Designing a minibinder against a Vulcanisaeta GINS protein

The target is a DNA replication complex GINS family protein from an unclassified Vulcanisaeta.

Target sequence: MLEVLIKRGVASLLDEDKIGSEEILKRVWLENRAPSELRELPRDFYVRARLSMVGGDQRSVRIYAQQLRELAQLRLRKILTLLAVNPGIADSRDFLDKLTIEEEELVKSIAPIIREFLNAVVGLQ

Starting minibinder: SSKDRLLELMSRIVEKSDPEDAKALRAFFSKFVKKVEELGSKINEETAANLLREVFDHLEPHVDPSLDDIVPELFSAVAKFMKDQ

Predicted complex (target, then binder):
Amino acid sequence: MLEVLIKRGVASLLDEDKIGSEEILKRVWLENRAPSELRELPRDFYVRARLSMVGGDQRSVRIYAQQLRELAQLRLRKILTLLAVNPGIADSRDFLDKLTIEEEELVKSIAPIIREFLNAVVGLQ
Amino acid sequence: SSKDRLLELMSRIVEKSDPEDAKALRAFFSKFVKKVEELGSKINEETAANLLREVFDHLEPHVDPSLDDIVPELFSAVAKFMKDQ
């Protein structure tokens, strides 16, 4: 696990795959302009973003982290809304292809809980 | 140059905006370019991130959704312009 993450993360960061603040703001902009639609992110986007903070000074890292949190929270709202409307979307290839690794793990964890709740509300389902 | 690319993108956004938004954006863009040039090599990572956010905040209320393909390019152009200082 650690060796795989280091190899993928480090190899990606030695190229033009570092994620600048402007890339995060681009993504925030696009998510805001389509409030009912989730935009696609690369599966390793959050990993690359965290690795892009390594070596930054304290103030720069704080601002970057705030921007990254803003993006993640916008996407989380959309993911949770879509799951609440239809937890079956957790099995949709089109939906899963838009998610990062962390977001997919979240969906896998939450979807069964939502299904159980909804079944309980309606009884025999 | 990075400045020329930035000014081109700013012009395209202003040109496609209605008159009220165009006036606000033109005023902001002019002041912003001067601010970046006055700061010059003093722009560090923290200042660059704050300046990018300033652009975001000023664009959001004035930019029509039809321009969403141009605005991401503007963020890249701003970042490049600041690095070239």
């Amino acid at each position: 696990m650690l060796e795989v993450l280091i190899k993928r993360g480090v190899a990606s960061l030695l190229d033009e795959d570092k994620i600048g603040s402007e890339e995060i703001l681009k993504r925030v902009w696009l998510e805001n302009r389509a409030p009912s639609e989730l935009r696609e992110l690369p599966r390793d986007f959050y990993v690359r973003a965290r690795l892009s903070m390594v070596g930054g000074d304290q103030r720069s890292v704080r601002i970057y982290a705030q921007q990254l949190r803003e993006l993640a929270q916008l996407r989380l709202r959309k993911i949770l809304t879509l799951l609440a409307v239809n937890p079956g979307i957790a099995d949709s290839r089109d939906f899963l292809d838009k998610l990062t690794i962390e977001e997919e793990e979240l969906v896998k964890s939450i979807a069964p809980i939502i299904r159980e709740f909804l079944n309980a509300v309606v009884g025999l389902q | 140059s990075s400045k020329d690319r930035l000014l081109e993108l700013m012009s395209r956004i202003v040109e496609k905006s209605d008159p009220e938004d165009a006036k606000a954006l033109r005023a902001f863009f002019s002041k912003f370019v001067k601010k970046v040039e006055e700061l010059g090599s003093k722009i560090n990572e923290e200042t660059a991130a704050n300046l990018l956010r300033e652009v975001f905040d000023h664009l959001e209320p004035h930019v029509d959704p039809s321009l969403d393909d141009i605005v991401p390019e503007l963020f890249s152009a701003v970042a490049k312009f600041m690095k070239d200082q």

All structures and changes in binding described here are predicted by computation, not measured.

Round 1 tests S76T in the binder's helix 4, where Ser76 hydrogen-bonds to target Lys26. The edit is predicted to be neutral. Threonine keeps the hydroxyl and the bond, and the starting design remains the incumbent.

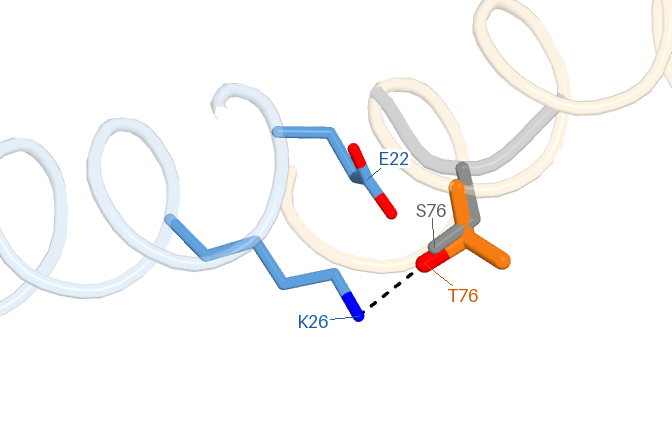
S76T near target Glu22 and Lys26, with the old side chain gray, the new one orange and target residues blue. Dashes in these pictures mark polar contacts in a single prediction; the text counts only contacts that most of the models share.

Round 2 combines A49L/F56Y/P72Q/A79V. In helix 3, Ala49 grazes target Ser21, Ile63 and Gln67, and Phe56 rests against Leu25, Val28 and Trp29. In helix 4, Pro72 meets target Lys26 and Leu30, and Ala79 meets Glu22. Predicted affinity decreases sharply. No reliable complex emerges, so no single edit can be blamed.

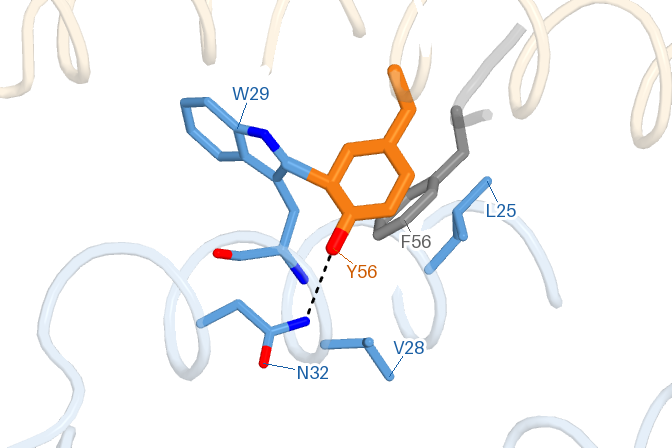
F56Y with target Leu25, Val28, Trp29 and Asn32.

Round 3 tries A49Q/D64R, replacing the same alanine and a loop aspartate that brushes target Arg33. The variant is a much poorer predicted binder. Its placement is uncertain, but glutamine may crowd position 49, and the new arginine may repel Arg33.

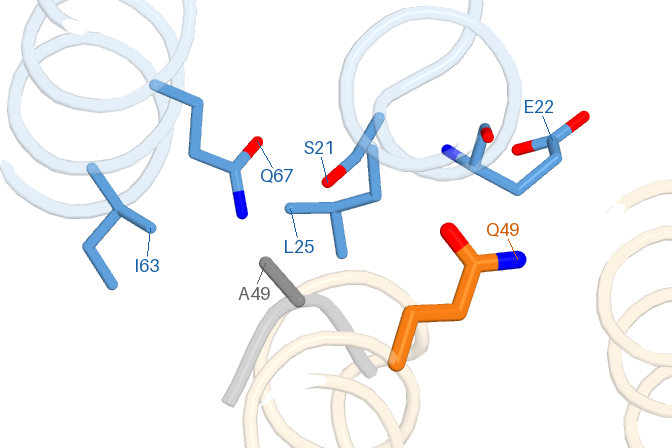
A49Q with target Ser21, Leu25, Ile63 and Gln67.

Round 4 makes E45V/F56I/E60I/V71T. Glu45 lightly touches target Ser60, while Phe56, Glu60 and Val71 all lie against target Trp29. The calculation strongly disfavors the set and finds no convincing arrangement. Reshaping so much of the tryptophan's surroundings plausibly spoils the fit.

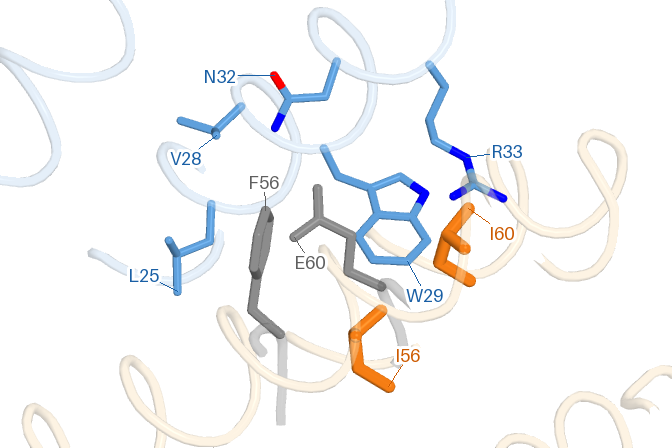
F56I/E60I with target Val28, Trp29 and Arg33.

Round 5 introduces L52A/V71F/F75N/A79G. Leu52 and Ala79 contact target Glu22, Val71 contacts Trp29, and Phe75 covers Lys26 and Trp29. Computed binding goes far down, with no dependable docking. Lost nonpolar surface, added bulk at 71 and a helix-weakening glycine could all contribute.

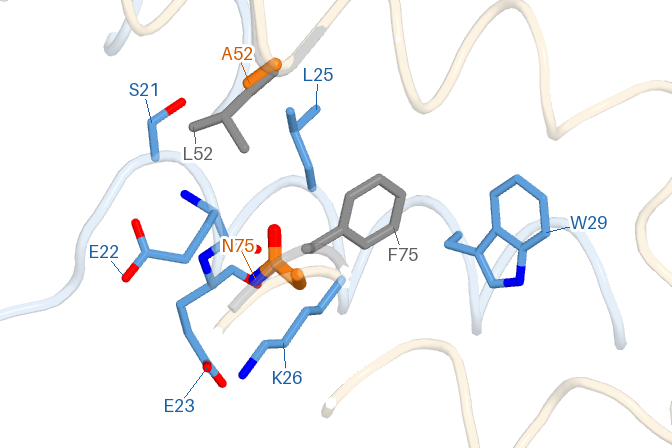
F75N/L52A with target Glu22, Lys26 and Trp29.

Round 6 takes F56Y alone, changing the ring that sits against target Leu25, Val28 and Trp29. Predicted affinity increases, and this design becomes the incumbent. Tyr56 gives up Leu25 but keeps Val28 and Trp29, and it hydrogen-bonds to target Asn32. The likely advantage is a hydroxyl that finds a polar partner while the ring retains its nonpolar neighbors. Round 2 shows how companion edits can mask such a gain.

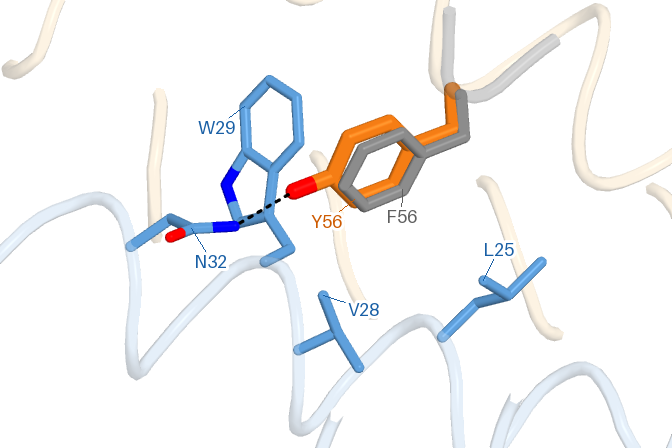
F56Y beside target Val28, Trp29 and Asn32.

Round 7 tests E60M in helix 3, where the glutamate leans on target Trp29. The edit is predicted to be deleterious. Met60 keeps Trp29 and adds contact and a backbone hydrogen bond with target Arg33, so the contacts do not explain the loss.

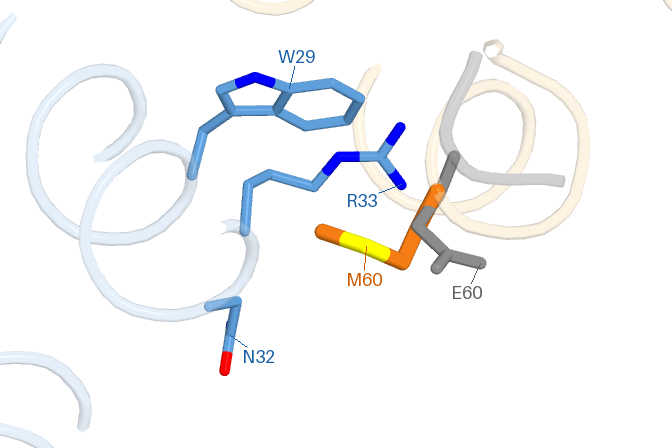
E60M with target Trp29, Asn32 and Arg33.

Round 8 applies E45Q/E46D/D64Q/D68L. Glu45 and Asp64 are marginal contacts. Glu46 touches target Ile63, forms a salt bridge with Arg59 and makes a backbone hydrogen bond with Ser60. Asp68 hydrogen-bonds to target Trp29 and pairs with Arg33. Predicted affinity falls steeply, and the complex cannot be modelled with confidence. Shortening one arginine's acidic partner and removing the other's is a likely cause.

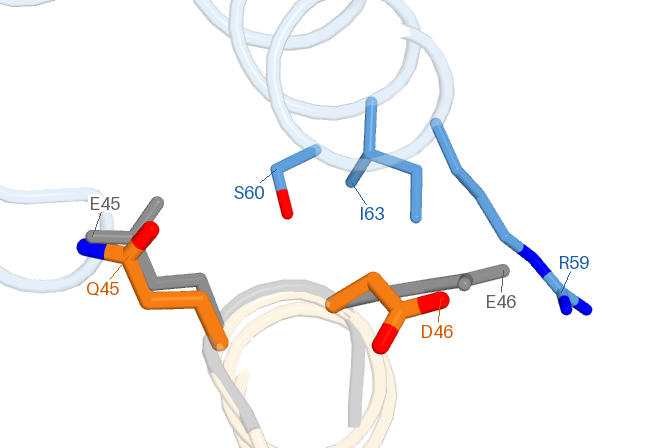
E46D/E45Q with target Arg59, Ser60 and Ile63.

Round 9 tries K83R near the end of helix 4, where the lysine has no lasting target contact. Computed binding is essentially unchanged, and the incumbent stays. Arg83 does form a salt bridge with target Glu22, but an ion pair at the edge may gain little over contact with water.

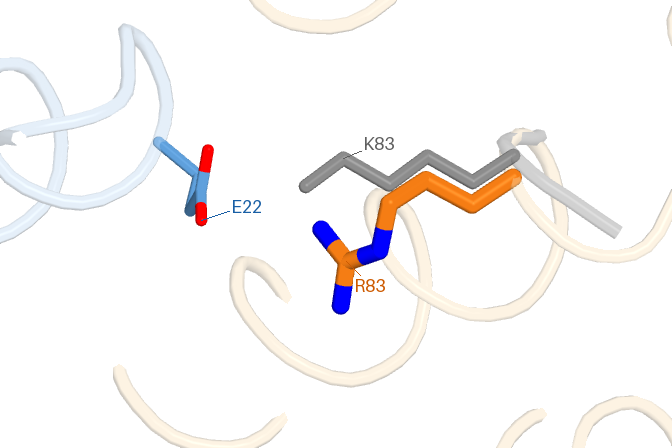
K83R with target Glu22.

Round 10 makes L59W, replacing a helix 3 leucine that touches target Trp29. The edit is strongly disfavored by the calculation. No trustworthy binding mode remains, which suggests that this site has no room for a large indole ring.

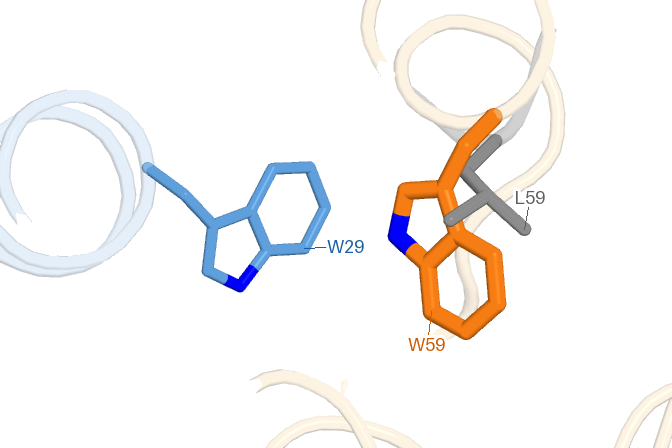
L59W with target Trp29.

Round 11 combines S11A/T47I/Y56F/V78I. Of the old residues, only Tyr56 engages the target steadily, at Val28, Trp29 and Asn32. The result is a poorer predicted binder. Phe56 regains Leu25 but loses the Asn32 bond, and the binder also loses Glu46's salt bridge and Glu60's contact with Trp29. This agrees with round 6, although the other edits may contribute.

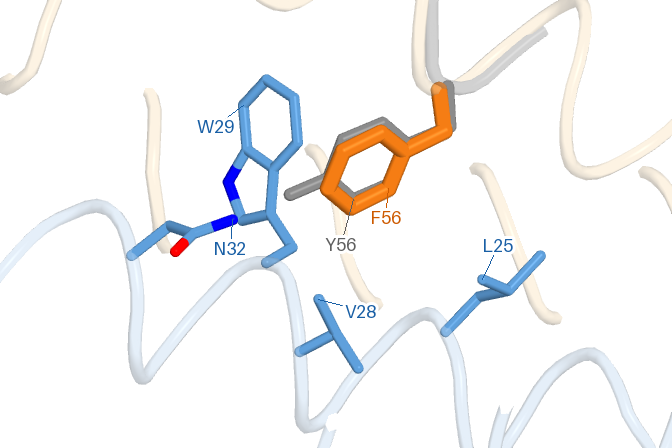
Y56F with target Leu25, Trp29 and Asn32.

Round 12 pairs S41P/P72L. Ser41 lies in a loop without steady target contact, and Pro72 touches target Lys26 and Leu30. Computed binding goes up, and both edits enter the incumbent. Leu72 keeps the same partners, while binder Asp64 gains a backbone hydrogen bond with Arg33 and Phe75 loses contact with Leu25. Leucine may suit the helix and this nonpolar patch better, and Pro41 may stiffen its loop, but their effects are not separated.

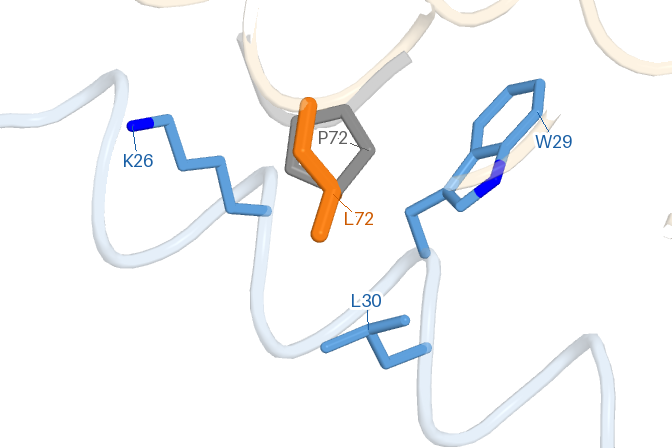
P72L with target Lys26, Trp29 and Leu30.

Round 13 introduces N50L/R53Q/E60M/S76T. Asn50 skims target Ile63, Arg53 forms a salt bridge with Glu70, Glu60 touches Trp29, and Ser76 bonds to Lys26. The set is predicted to be beneficial and is carried forward whole.

Leu50 now rests on target Ile63, and Gln53 exchanges the salt bridge for a hydrogen bond to Gln67. Binder Ala49 also settles against Ile63, with a backbone bond to Gln67. Met60 reaches Trp29 and Arg33, Thr76 keeps its bond, and Asp64 loses its own. Since E60M alone was disfavored and S76T neutral, the closer fit around Ile63 is the likelier source of the gain, though the altered background could matter.

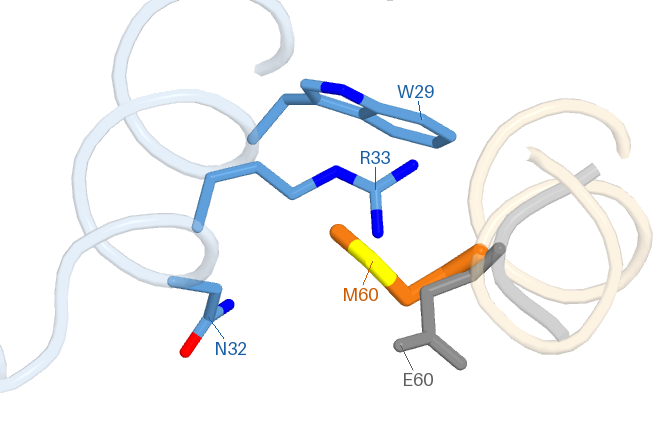
E60M beside target Trp29, Asn32 and Arg33.

Round 14 tests D68V/A79Y. Asp68 holds target Trp29 and Arg33 through close contact, a hydrogen bond and a salt bridge, and Ala79 touches Glu22. Predicted affinity decreases greatly. Val68 only brushes Leu30 and Arg33, Tyr79 still meets Glu22, and binder Glu45 comes near the like-charged target Asp57. Losing the aspartate's polar bonds is probably the main cost.

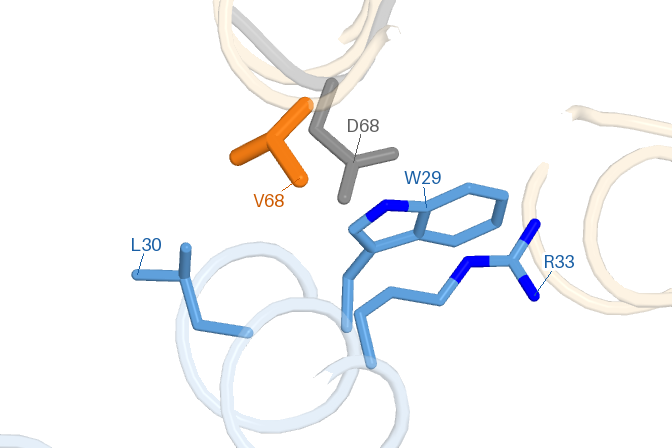
D68V with target Trp29, Leu30 and Arg33.

Round 15 makes Q53S/P65E/V71I/T76E. Gln53 and Thr76 hydrogen-bond to target Gln67 and Lys26, respectively, while Pro65 touches Arg33 and Val71 touches Trp29. Computed binding goes down. Each position keeps its partner, but Glu76, now salt-bridged to Lys26, sits close to target Glu22 and Glu23. That repulsion may outweigh the bridge, and binder Met60, Asp68 and Phe75 also shed contacts.

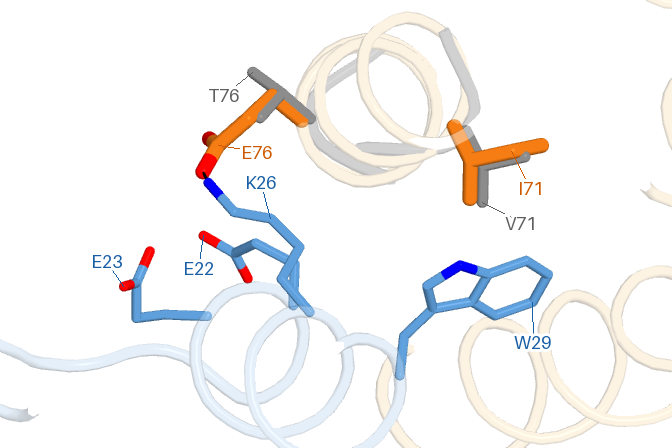
T76E/V71I with target Glu22, Glu23, Lys26 and Trp29.

Round 16 tries D68L/L72K, changing the aspartate bonded to target Trp29 and Arg33 and the leucine against Lys26 and Leu30. The variant is a far poorer predicted binder, with no well-defined position on the target. It removes a negative charge and adds a positive one beside basic target residues, which probably mismatches this surface.

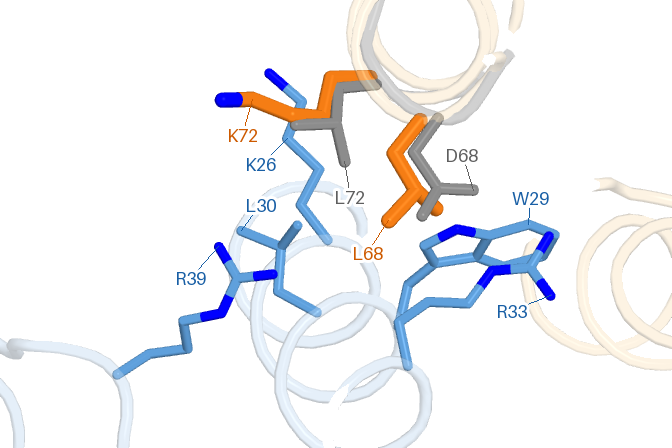
L72K/D68L with target Lys26, Trp29, Leu30 and Arg33.

Round 17 applies E46I/L50F/L59N/D68E. Glu46 contacts target Arg59 and Ser60, Leu50 contacts Ile63, Leu59 contacts Trp29, and Asp68 bonds to Trp29 and Arg33. The set is predicted to be highly deleterious and yields no credible complex. Glutamate preserves the charge at 68, but with so many sites disturbed, its suitability remains unknown.

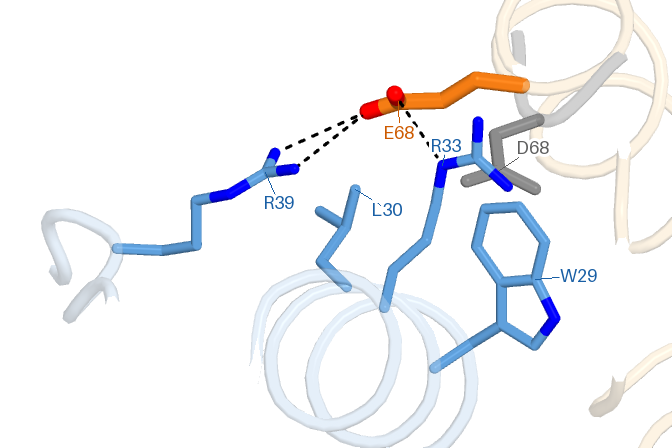
D68E with target Trp29, Leu30, Arg33 and Arg39.

The best design is the incumbent from round 13, carrying S41P/N50L/R53Q/F56Y/E60M/P72L/S76T. It is a much better predicted binder than the start, and its interface is modelled with confidence.

Final sequence: SSKDRLLELMSRIVEKSDPEDAKALRAFFSKFVKKVEELGPKINEETAALLLQEVYDHLMPHVDPSLDDIVLELFTAVAKFMKDQ

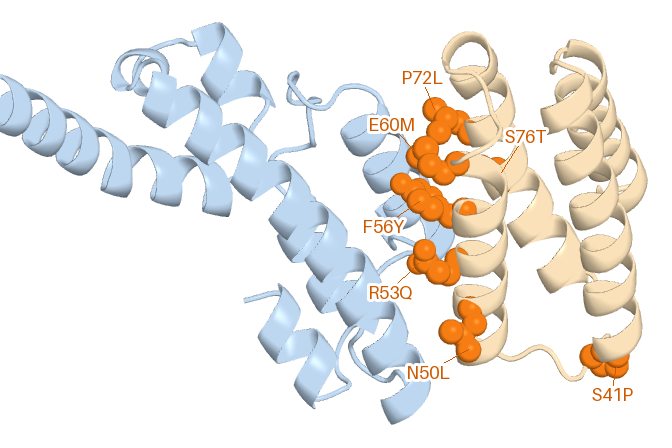
The final complex, with the target pale blue, the binder pale orange and side chains that differ from the start as orange spheres.

The predictions favor a binder that surrounds target Trp29 with fitted, largely nonpolar side chains, here Tyr56, Leu59, Val63, Val71 and Phe75. Tyrosine at 56, which also reaches target Asn32, is the best-isolated gain. Aspartate at 68 links target Trp29 and Arg33, and every variant replacing it is strongly disfavored, though always alongside other edits. Also from combined edits, the predictions favor leucine at 72 against target Lys26 and Leu30, Ala49 and Leu50 against Ile63, a hydrogen-bonding residue at 53 for Gln67, and Glu46 beside Arg59. Serine or threonine serves at 76.

The calculations argue against tryptophan at 59 and, less directly, against enlarging Ala49, placing lysine at 72 or putting an acid at 76 near target Glu22 and Glu23. An added contact or salt bridge does not by itself ensure better predicted binding.